# Editing a nanobody against a phosphopantetheine-binding protein

The target is a phosphopantetheine-binding protein from Frankiaceae.

Target sequence: MTADDDQTSAVLTEINSLINEIVQKYGSPPVDVTMDTLFHSELELESIDLVTLGVMLAARYGDQVSMAEFLSDKDLADVIGLRVGQVVDYVVSRLDVATAVD

Starting nanobody, numbered sequentially along the chain: EVQLVESGGGLVQPGRSLTLSCAASGFTVSTANMGWYRQAPGKQRELVAAILGDHEVYADSVKGRFTISRDNAKNSIYLQMNSLRPEDTALYYCAKIDYGFDSSGKPPIYYYWGQGTQVTVSS

Folding the sequences together gives this model.
């Protein structure tokens, strides 16, 4: 559990960095996010920004991390209410599957 | 109907440059989210570059060497590929990246793909 918490923290830090790349293009100051931070209501990010984040995640972690796959079972209300921590947990789950152990 | 037609692929020597084109029809490129992806034999299709609103995103392996751009007058996107390496060898696909929910069963994020254009970097 401690090792999973460390990986979760590392992924959260990376996602925070990517979010700051996105908000920088809008001229916004950097933000600090937590696992409970809401993409839409707190970061004011729209669905297109989730596409941008997803593309950035694939560039960083590889194609086993797919925002399209992650969102495939979600409706609009789920996407509007999406928390940063949900994306973090998804990425962590895909890193475990895609470890170099193969 | 969304259609994407890639062109400009070919055989080039390492260190050389190549420009890929993707002609779009059925939608306006200027307001669309677009990208270039590639697939080498035996590997998964991977992101190369995307243009998403005012954001350009590049895979780390191509950053600084490749540039994505739009030509709204020709309703097209391009991929300028400089300093080509053997590991850039792949079938390159143009993509339209869409977002939405509808009754057709499409997922929240979905892609329209072209047929691909082959790039081979070899001495």
């Amino acid at each position: 559990m401690t090792a999973d918490d460390d990986q979760t923290s590392a992924v959260l830090t990376e996602i925070n960095s990517l979010i700051n790349e996105i908000v920088q293009k809008y001229g916004s100051p950097p933000v600090d996010v937590t696992m409970d931070t809401l993409f839409h209501s707190e970061l004011e990010l729209e669905s297109i920004d989730l596409v941008t984040l997803g593309v950035m995640l694939a560039a960083r972690y590889g194609d086993q991390v797919s925002m399209a796959e992650f969102l495939s079972d979600k409706d609009l209300a789920d996407v509007i209410g999406l928390r940063v921590g949900q994306v973090v947990d998804y990425v962590v789950s895909r890193l475990d599957v895609a470890t170099a152990v193969d | 109907e969304v259609q994407l037609v890639e062109s400009g692929g070919g055989l080039v020597q390492p260190g050389r440059s190549l420009t890929l084109s993707c002609a779009a029809s059925g939608f306006t490129v200027s307001t669309a989210n677009m990208g270039w992806y590639r697939q080498a034999p035996g590997k998964q299709r991977e992101l190369v570059a995307a243009i998403l609103g005012d954001h350009e995103v590049y895979a780390d392996s191509v950053k600084g060497r490749f540039t994505i751009s739009r030509d709204n007058a020709k309703n097209s996107i391009y991929l300028q590929m400089n300093s080509l390496r053997p590991e850039d060898t792949a079938l390159y696909y143009c993509a339209k990246i869409d977002y939405g929910f509808d009754s057709s069963g499409k997922p929240p994020i979905y892609y329209y793909w072209g047929q691909g254009t082959q790039v081979t970097v070899s001495s």

All structures and binding outcomes here are computed, not measured.

## H55->L + P108->R

Binder H55, in CDR2, rests against target K25 and T52, while P108, in CDR3, meets target L71. What do leucine and arginine do in their places?

Result: The mutant ranks far higher and becomes the working design. L55 stays against target K25, and R108 hydrogen-bonds to the backbone of target L71, S72 and K74. Arginine probably suits the exposed carbonyls at this helix end, though neither edit is tested alone.

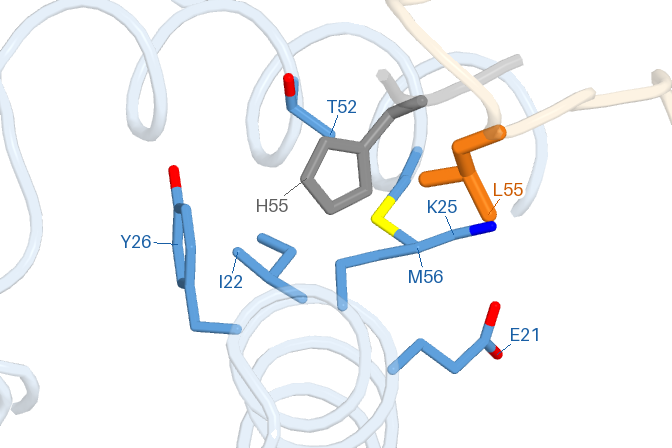
H55->L near target K25, T52 and M56, with the old side chain gray, the new one orange and target residues blue. Dashes in these pictures mark polar contacts in a single prediction; some don't hold up in repeat predictions, and the text doesn't count them.

## D54->W + G105->M

Binder D54 (CDR2) only grazes target K25, as G105 (CDR3) does target L76. How do large hydrophobic residues fare here?

Result: The pair is expected to hurt. W54 still just brushes target K25, and M105 finds no lasting partner, so the edits likely add greasy surface without burying it.

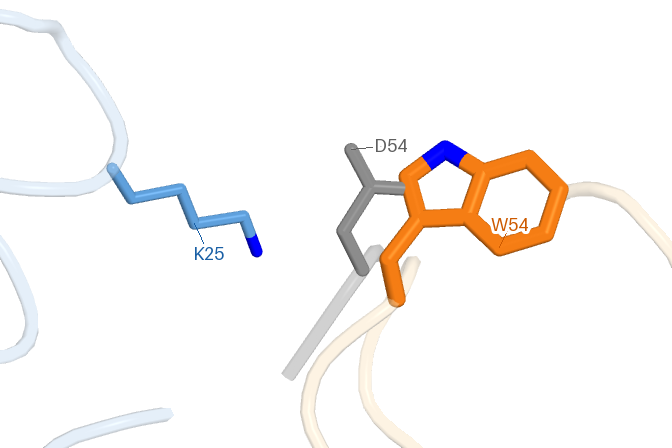
D54->W beside target K25.

## Y99->F + I109->R

In CDR3, Y99 hydrogen-bonds to target S47 and touches V51, while binder I109 nestles among target V51, M67, A68 and L71. What if one loses its hydroxyl and the other gains a charge?

Result: The calculation strongly disfavors this mutant and cannot place it reliably. Burying arginine in a nonpolar patch is a plausible cause.

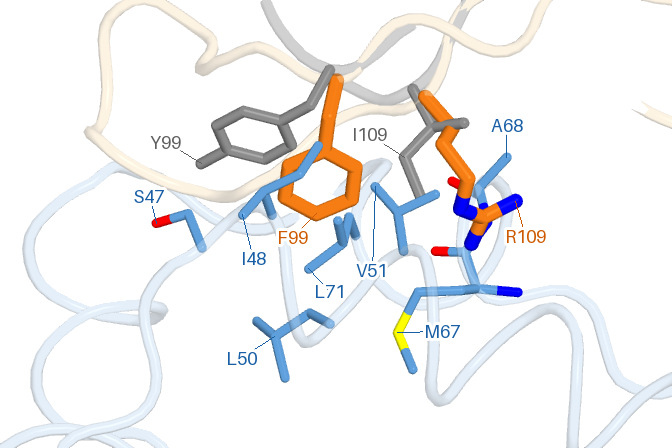
Y99->F + I109->R overlaid on the working design's pose, near target S47, V51, M67 and L71.

## Y99->I + I109->M

What if the same binder positions, facing target S47 and the patch around M67, both take nonpolar side chains?

Result: The mutant ranks lower. I99 contacts target S47, I48 and V51 without the hydrogen bond, and M109 misses target L71. Hydrophobic character alone seems insufficient to preserve the fit.

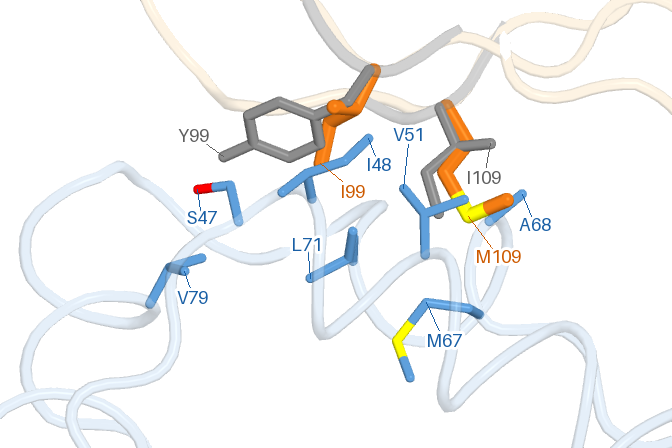
Y99->I + I109->M among target S47, I48, V51, M67 and L71.

## L55->V + R108->M

Binder L55 leans on target K25, and R108 bonds to the target backbone around S72. Can valine and methionine fill these roles?

Result: The edits are predicted to be very harmful. V55 still reaches target K25, but M108 has no stable contact. Binder K106 gains a bond to target S72's backbone while leaving D75, apparently too little to replace arginine's bonds.

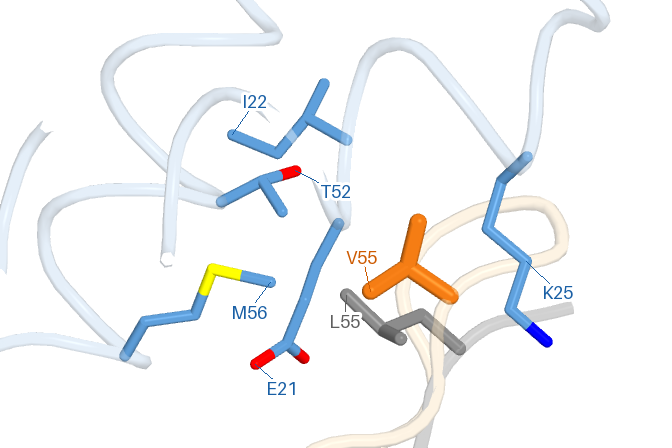
L55->V near target I22, K25 and M56.

## L55->F + Y99->K

How does the binder respond to an aromatic ring at L55, beside target K25, and a lysine at Y99, beside target S47 and V51?

Result: It ranks far lower, with no dependable binding geometry. A charge next to target V51 may be costly, although the ring could also contribute.

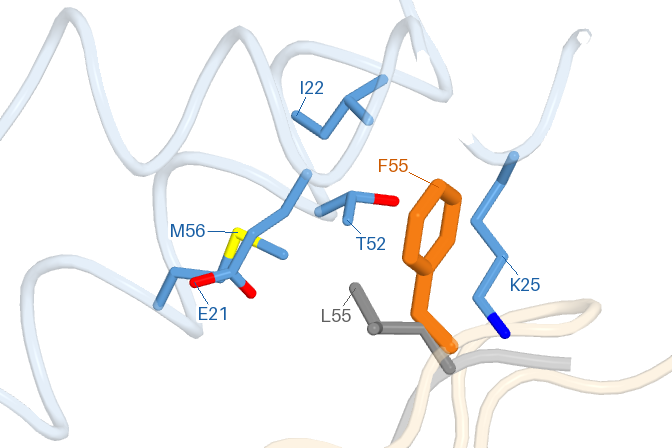
L55->F near target K25, T52 and M56.

## R108->G + I109->W

Binder R108 holds the target backbone, and its neighbor I109 covers target M67 and A68. What follows from removing one side chain and enlarging the other?

Result: This is expected to hurt badly. W109 keeps isoleucine's partners, but G108 disengages and binder Y99 loses its bond to target S47. The missing arginine bonds are a likely cost, perhaps compounded by tryptophan's bulk.

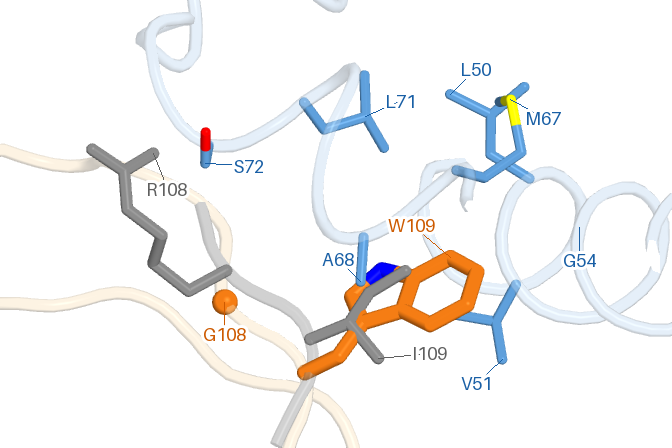
R108->G + I109->W with target V51, M67, A68, L71 and S72.

## L52->S + R108->D

Binder L52, in CDR2, lies against target T52 and V55, while R108 donates hydrogen bonds to the target backbone. Do serine and aspartate suit these sites?

Result: The mutant is heavily disfavored, and its placement is uncertain. Serine offers less nonpolar surface and aspartate cannot donate those bonds, so either could be responsible.

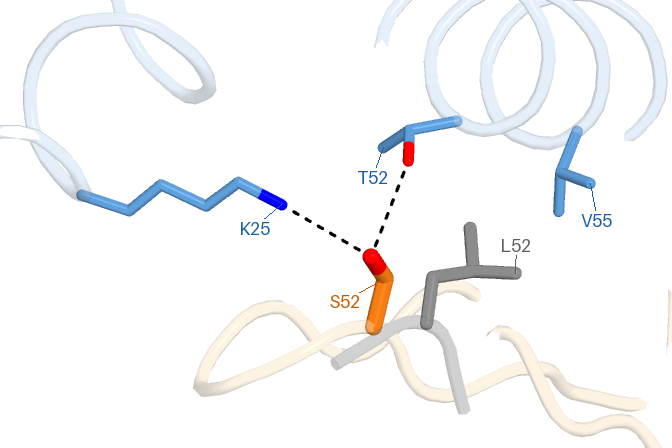
L52->S beside target K25, T52 and V55.

## I97->V + R108->F

In CDR3, I97 touches target V51 and R108 sits against target S72. What happens when the first is trimmed and the second made aromatic?

Result: The design ranks much lower. V97 scarcely reaches target V51, F108 makes no consistent contact, and binder V57 loses target V55. A ring presumably cannot replace arginine's polar tip, and looser packing may add to the cost.

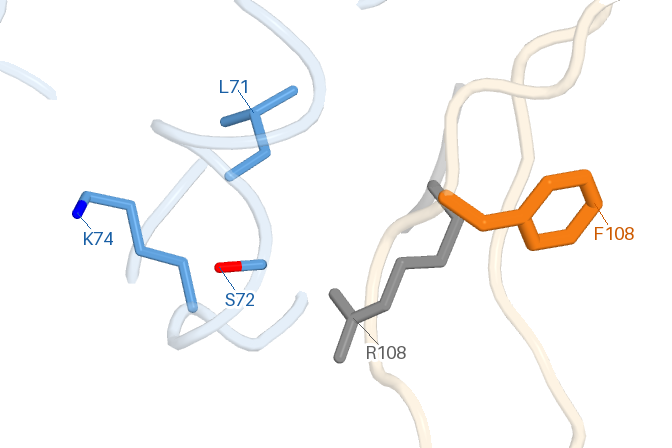
R108->F near target L71, S72 and K74.

## A59->W + Y111->Q

Binder A59 (CDR2) lightly brushes the target's own A59, and binder Y111 (CDR3) skims target A68. Is there room for change at these margins?

Result: The pair is predicted to be very harmful and yields no trustworthy complex. Such faint original contacts do not explain the drop.

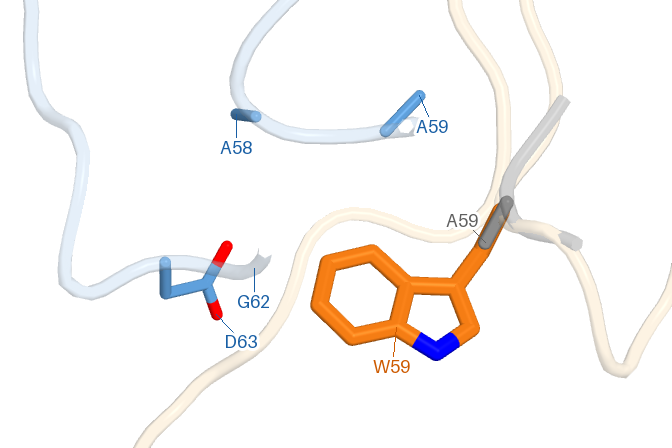
Binder A59->W near target A58, A59, G62 and D63.

## V57->L + R108->Y

Binder V57, in CDR2, meets target V55 and M56, while binder R108 bonds to target L71, S72 and K74. How do leucine and tyrosine compare?

Result: They rank far lower, and the binding mode is unresolved. Tyrosine's hydroxyl probably cannot reproduce arginine's bonding, while leucine's share is unknown.

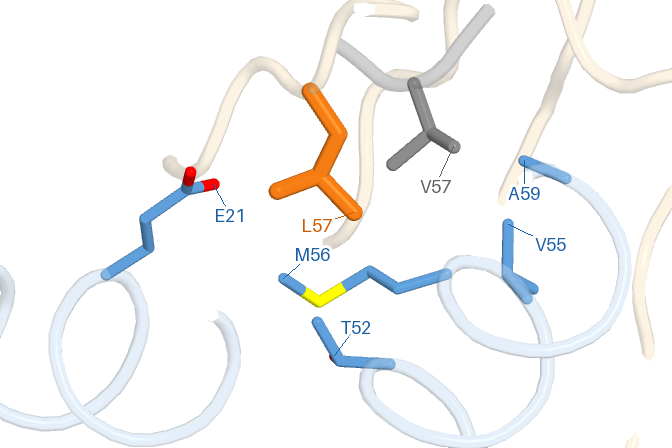
V57->L near target V55, M56 and A59.

## Y99->F + I109->V

Binder Y99 bonds to target S47, and I109 spans target V51, M67, A68 and L71. What does removing a hydroxyl from one and a carbon from the other do?

Result: The calculation disfavors it. F99 keeps its packing without the bond, and V109 loses target V51 and L71, suggesting that valine underfills the patch.

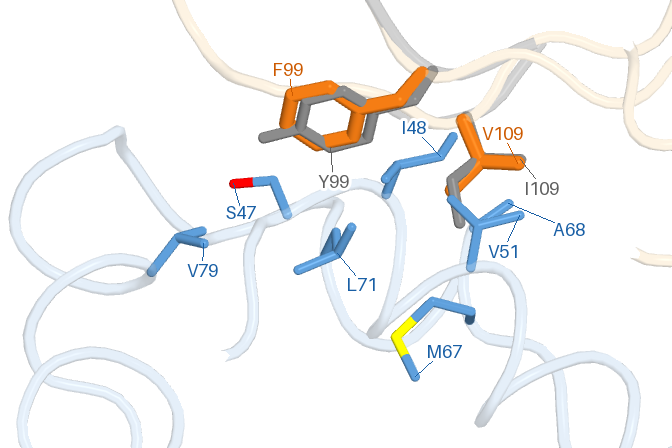
Y99->F + I109->V among target S47, V51, M67, A68 and L71.

## Y99->M + R108->D

Binder Y99 covers target S47 and V51, and R108 engages the target helix ending at S72. Can methionine and aspartate take over?

Result: The combination is expected to hurt considerably. M99 retains the packing but not the hydrogen bond, and D108 falls out of contact. Aspartate is probably a poor partner for backbone carbonyls.

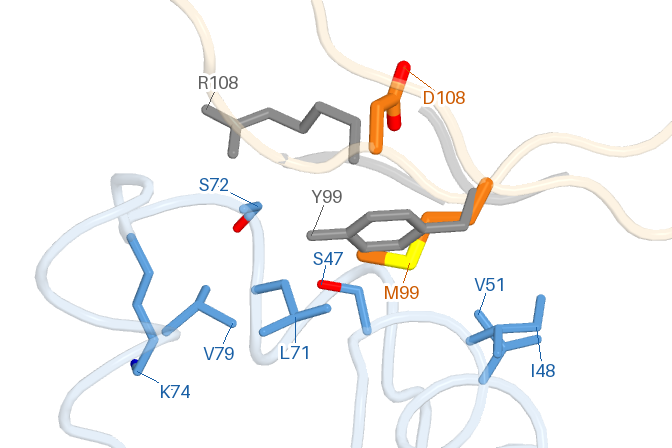
Y99->M + R108->D with target S47, V51, L71, S72 and K74.

## P107->F

Binder P107, in CDR3, touches target D75, L76 and V79. What does phenylalanine do here?

Result: This single edit is predicted to be helpful and joins the working design. F107 reaches target S47, V51, L71 and V79, and its backbone hydrogen-bonds to that of target K74. Binder F101 settles onto target D75, L76 and V79. Better filling between the helices likely outweighs the losses, which include hydrogen bonds from binder Y99 to target S47 and from framework L47 to target D63.

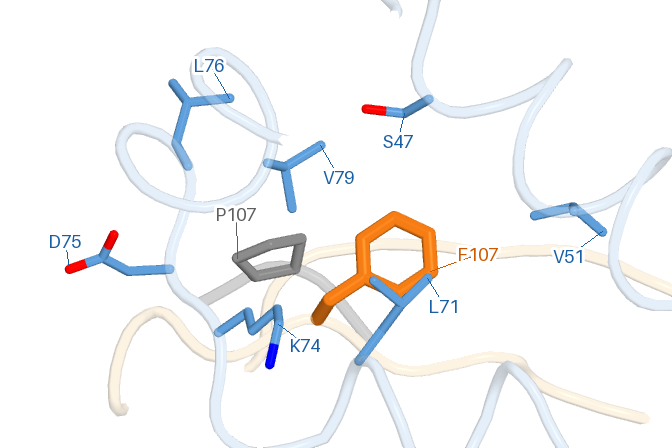
P107->F among target S47, V51, L71, K74 and V79.

## L52->M + G53->A

In CDR2, L52 contacts target T52 and V55, while binder G53 has no regular partner. What comes of a longer side chain and an added methyl group?

Result: The calculation favors the pair, and both edits are carried forward. M52 extends to target V51 while keeping leucine's contacts, and A53 stays off the target. Flexible methionine may follow the helix better, or alanine may steady the loop.

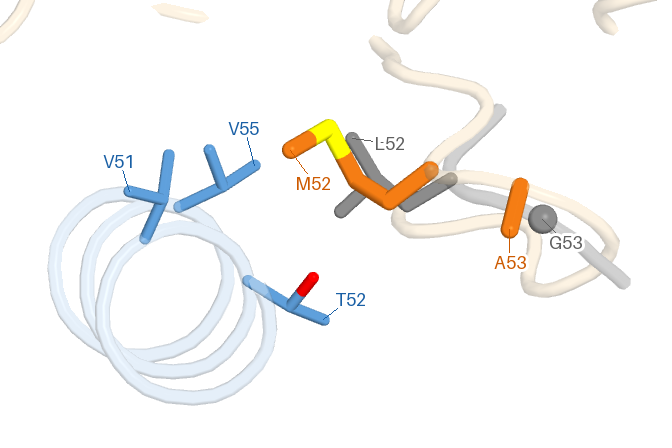
L52->M + G53->A beside target V51, T52 and V55.

## F101->M

Binder F101, in CDR3, lies across target D75, L76 and V79. Does its ring matter?

Result: The edit is predicted to be harmless, ranking about level, and the working design keeps F101. M101 holds target D75 and L76 but loses V79, suggesting that this contact is dispensable.

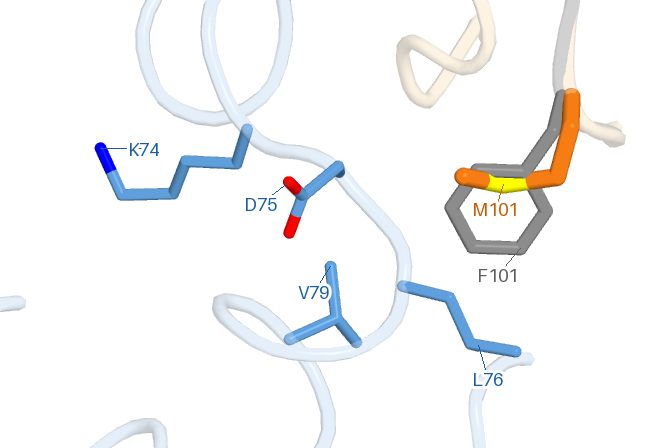
F101->M near target D75, L76 and V79.

## N33->M + K106->T

Binder N33 (CDR1) just reaches target I48, and K106 (CDR3) rests on target D73. How do methionine and threonine fare?

Result: The mutant ranks lower. M33 gains packing against target I48 and V51, and T106 touches target S72 and D73. However, binder M52 loses target V51, and R108 no longer packs against target S72. The new residues may displace useful neighbors, and losing a positive charge near target D73 may also matter.

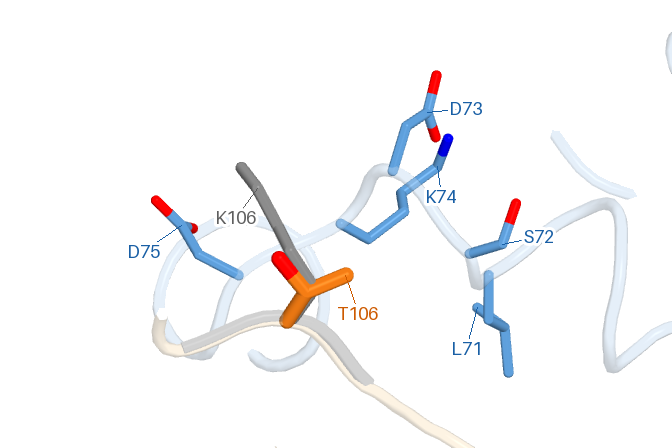
K106->T near target S72, D73 and K74.

## The final design: L52->M + G53->A + H55->L + P107->F + P108->R

The best design ranks far above the start and has a confidently predicted interface.

Final sequence: EVQLVESGGGLVQPGRSLTLSCAASGFTVSTANMGWYRQAPGKQRELVAAIMADLEVYADSVKGRFTISRDNAKNSIYLQMNSLRPEDTALYYCAKIDYGFDSSGKFRIYYYWGQGTQVTVSS

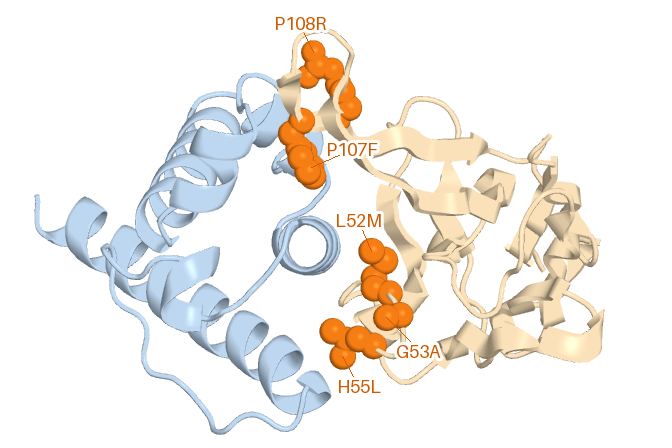
The final complex, with the target pale blue, the binder pale orange and side chains that differ from the start as orange spheres.

## What this target wants

The predictions favor nonpolar packing on the target's helices, combined with hydrogen bonds to its backbone near S72. In CDR3, that means phenylalanine at 107 between target V51 and L71, arginine at 108 as a hydrogen-bond donor, isoleucine at 109 against target M67 and A68, and tyrosine at 99 over target S47, I48 and V51. Binder position 101 accepts phenylalanine or methionine. In CDR2, medium-sized hydrophobic residues, M52, L55 and V57, join framework L47 along the target helix from V51 to A59.

The calculations argue against replacing binder R108, putting charges at binder positions 99 or 109, resizing I109, and adding bulk at the margins. These warnings all come from paired edits, so the cost of each individual change remains an inference.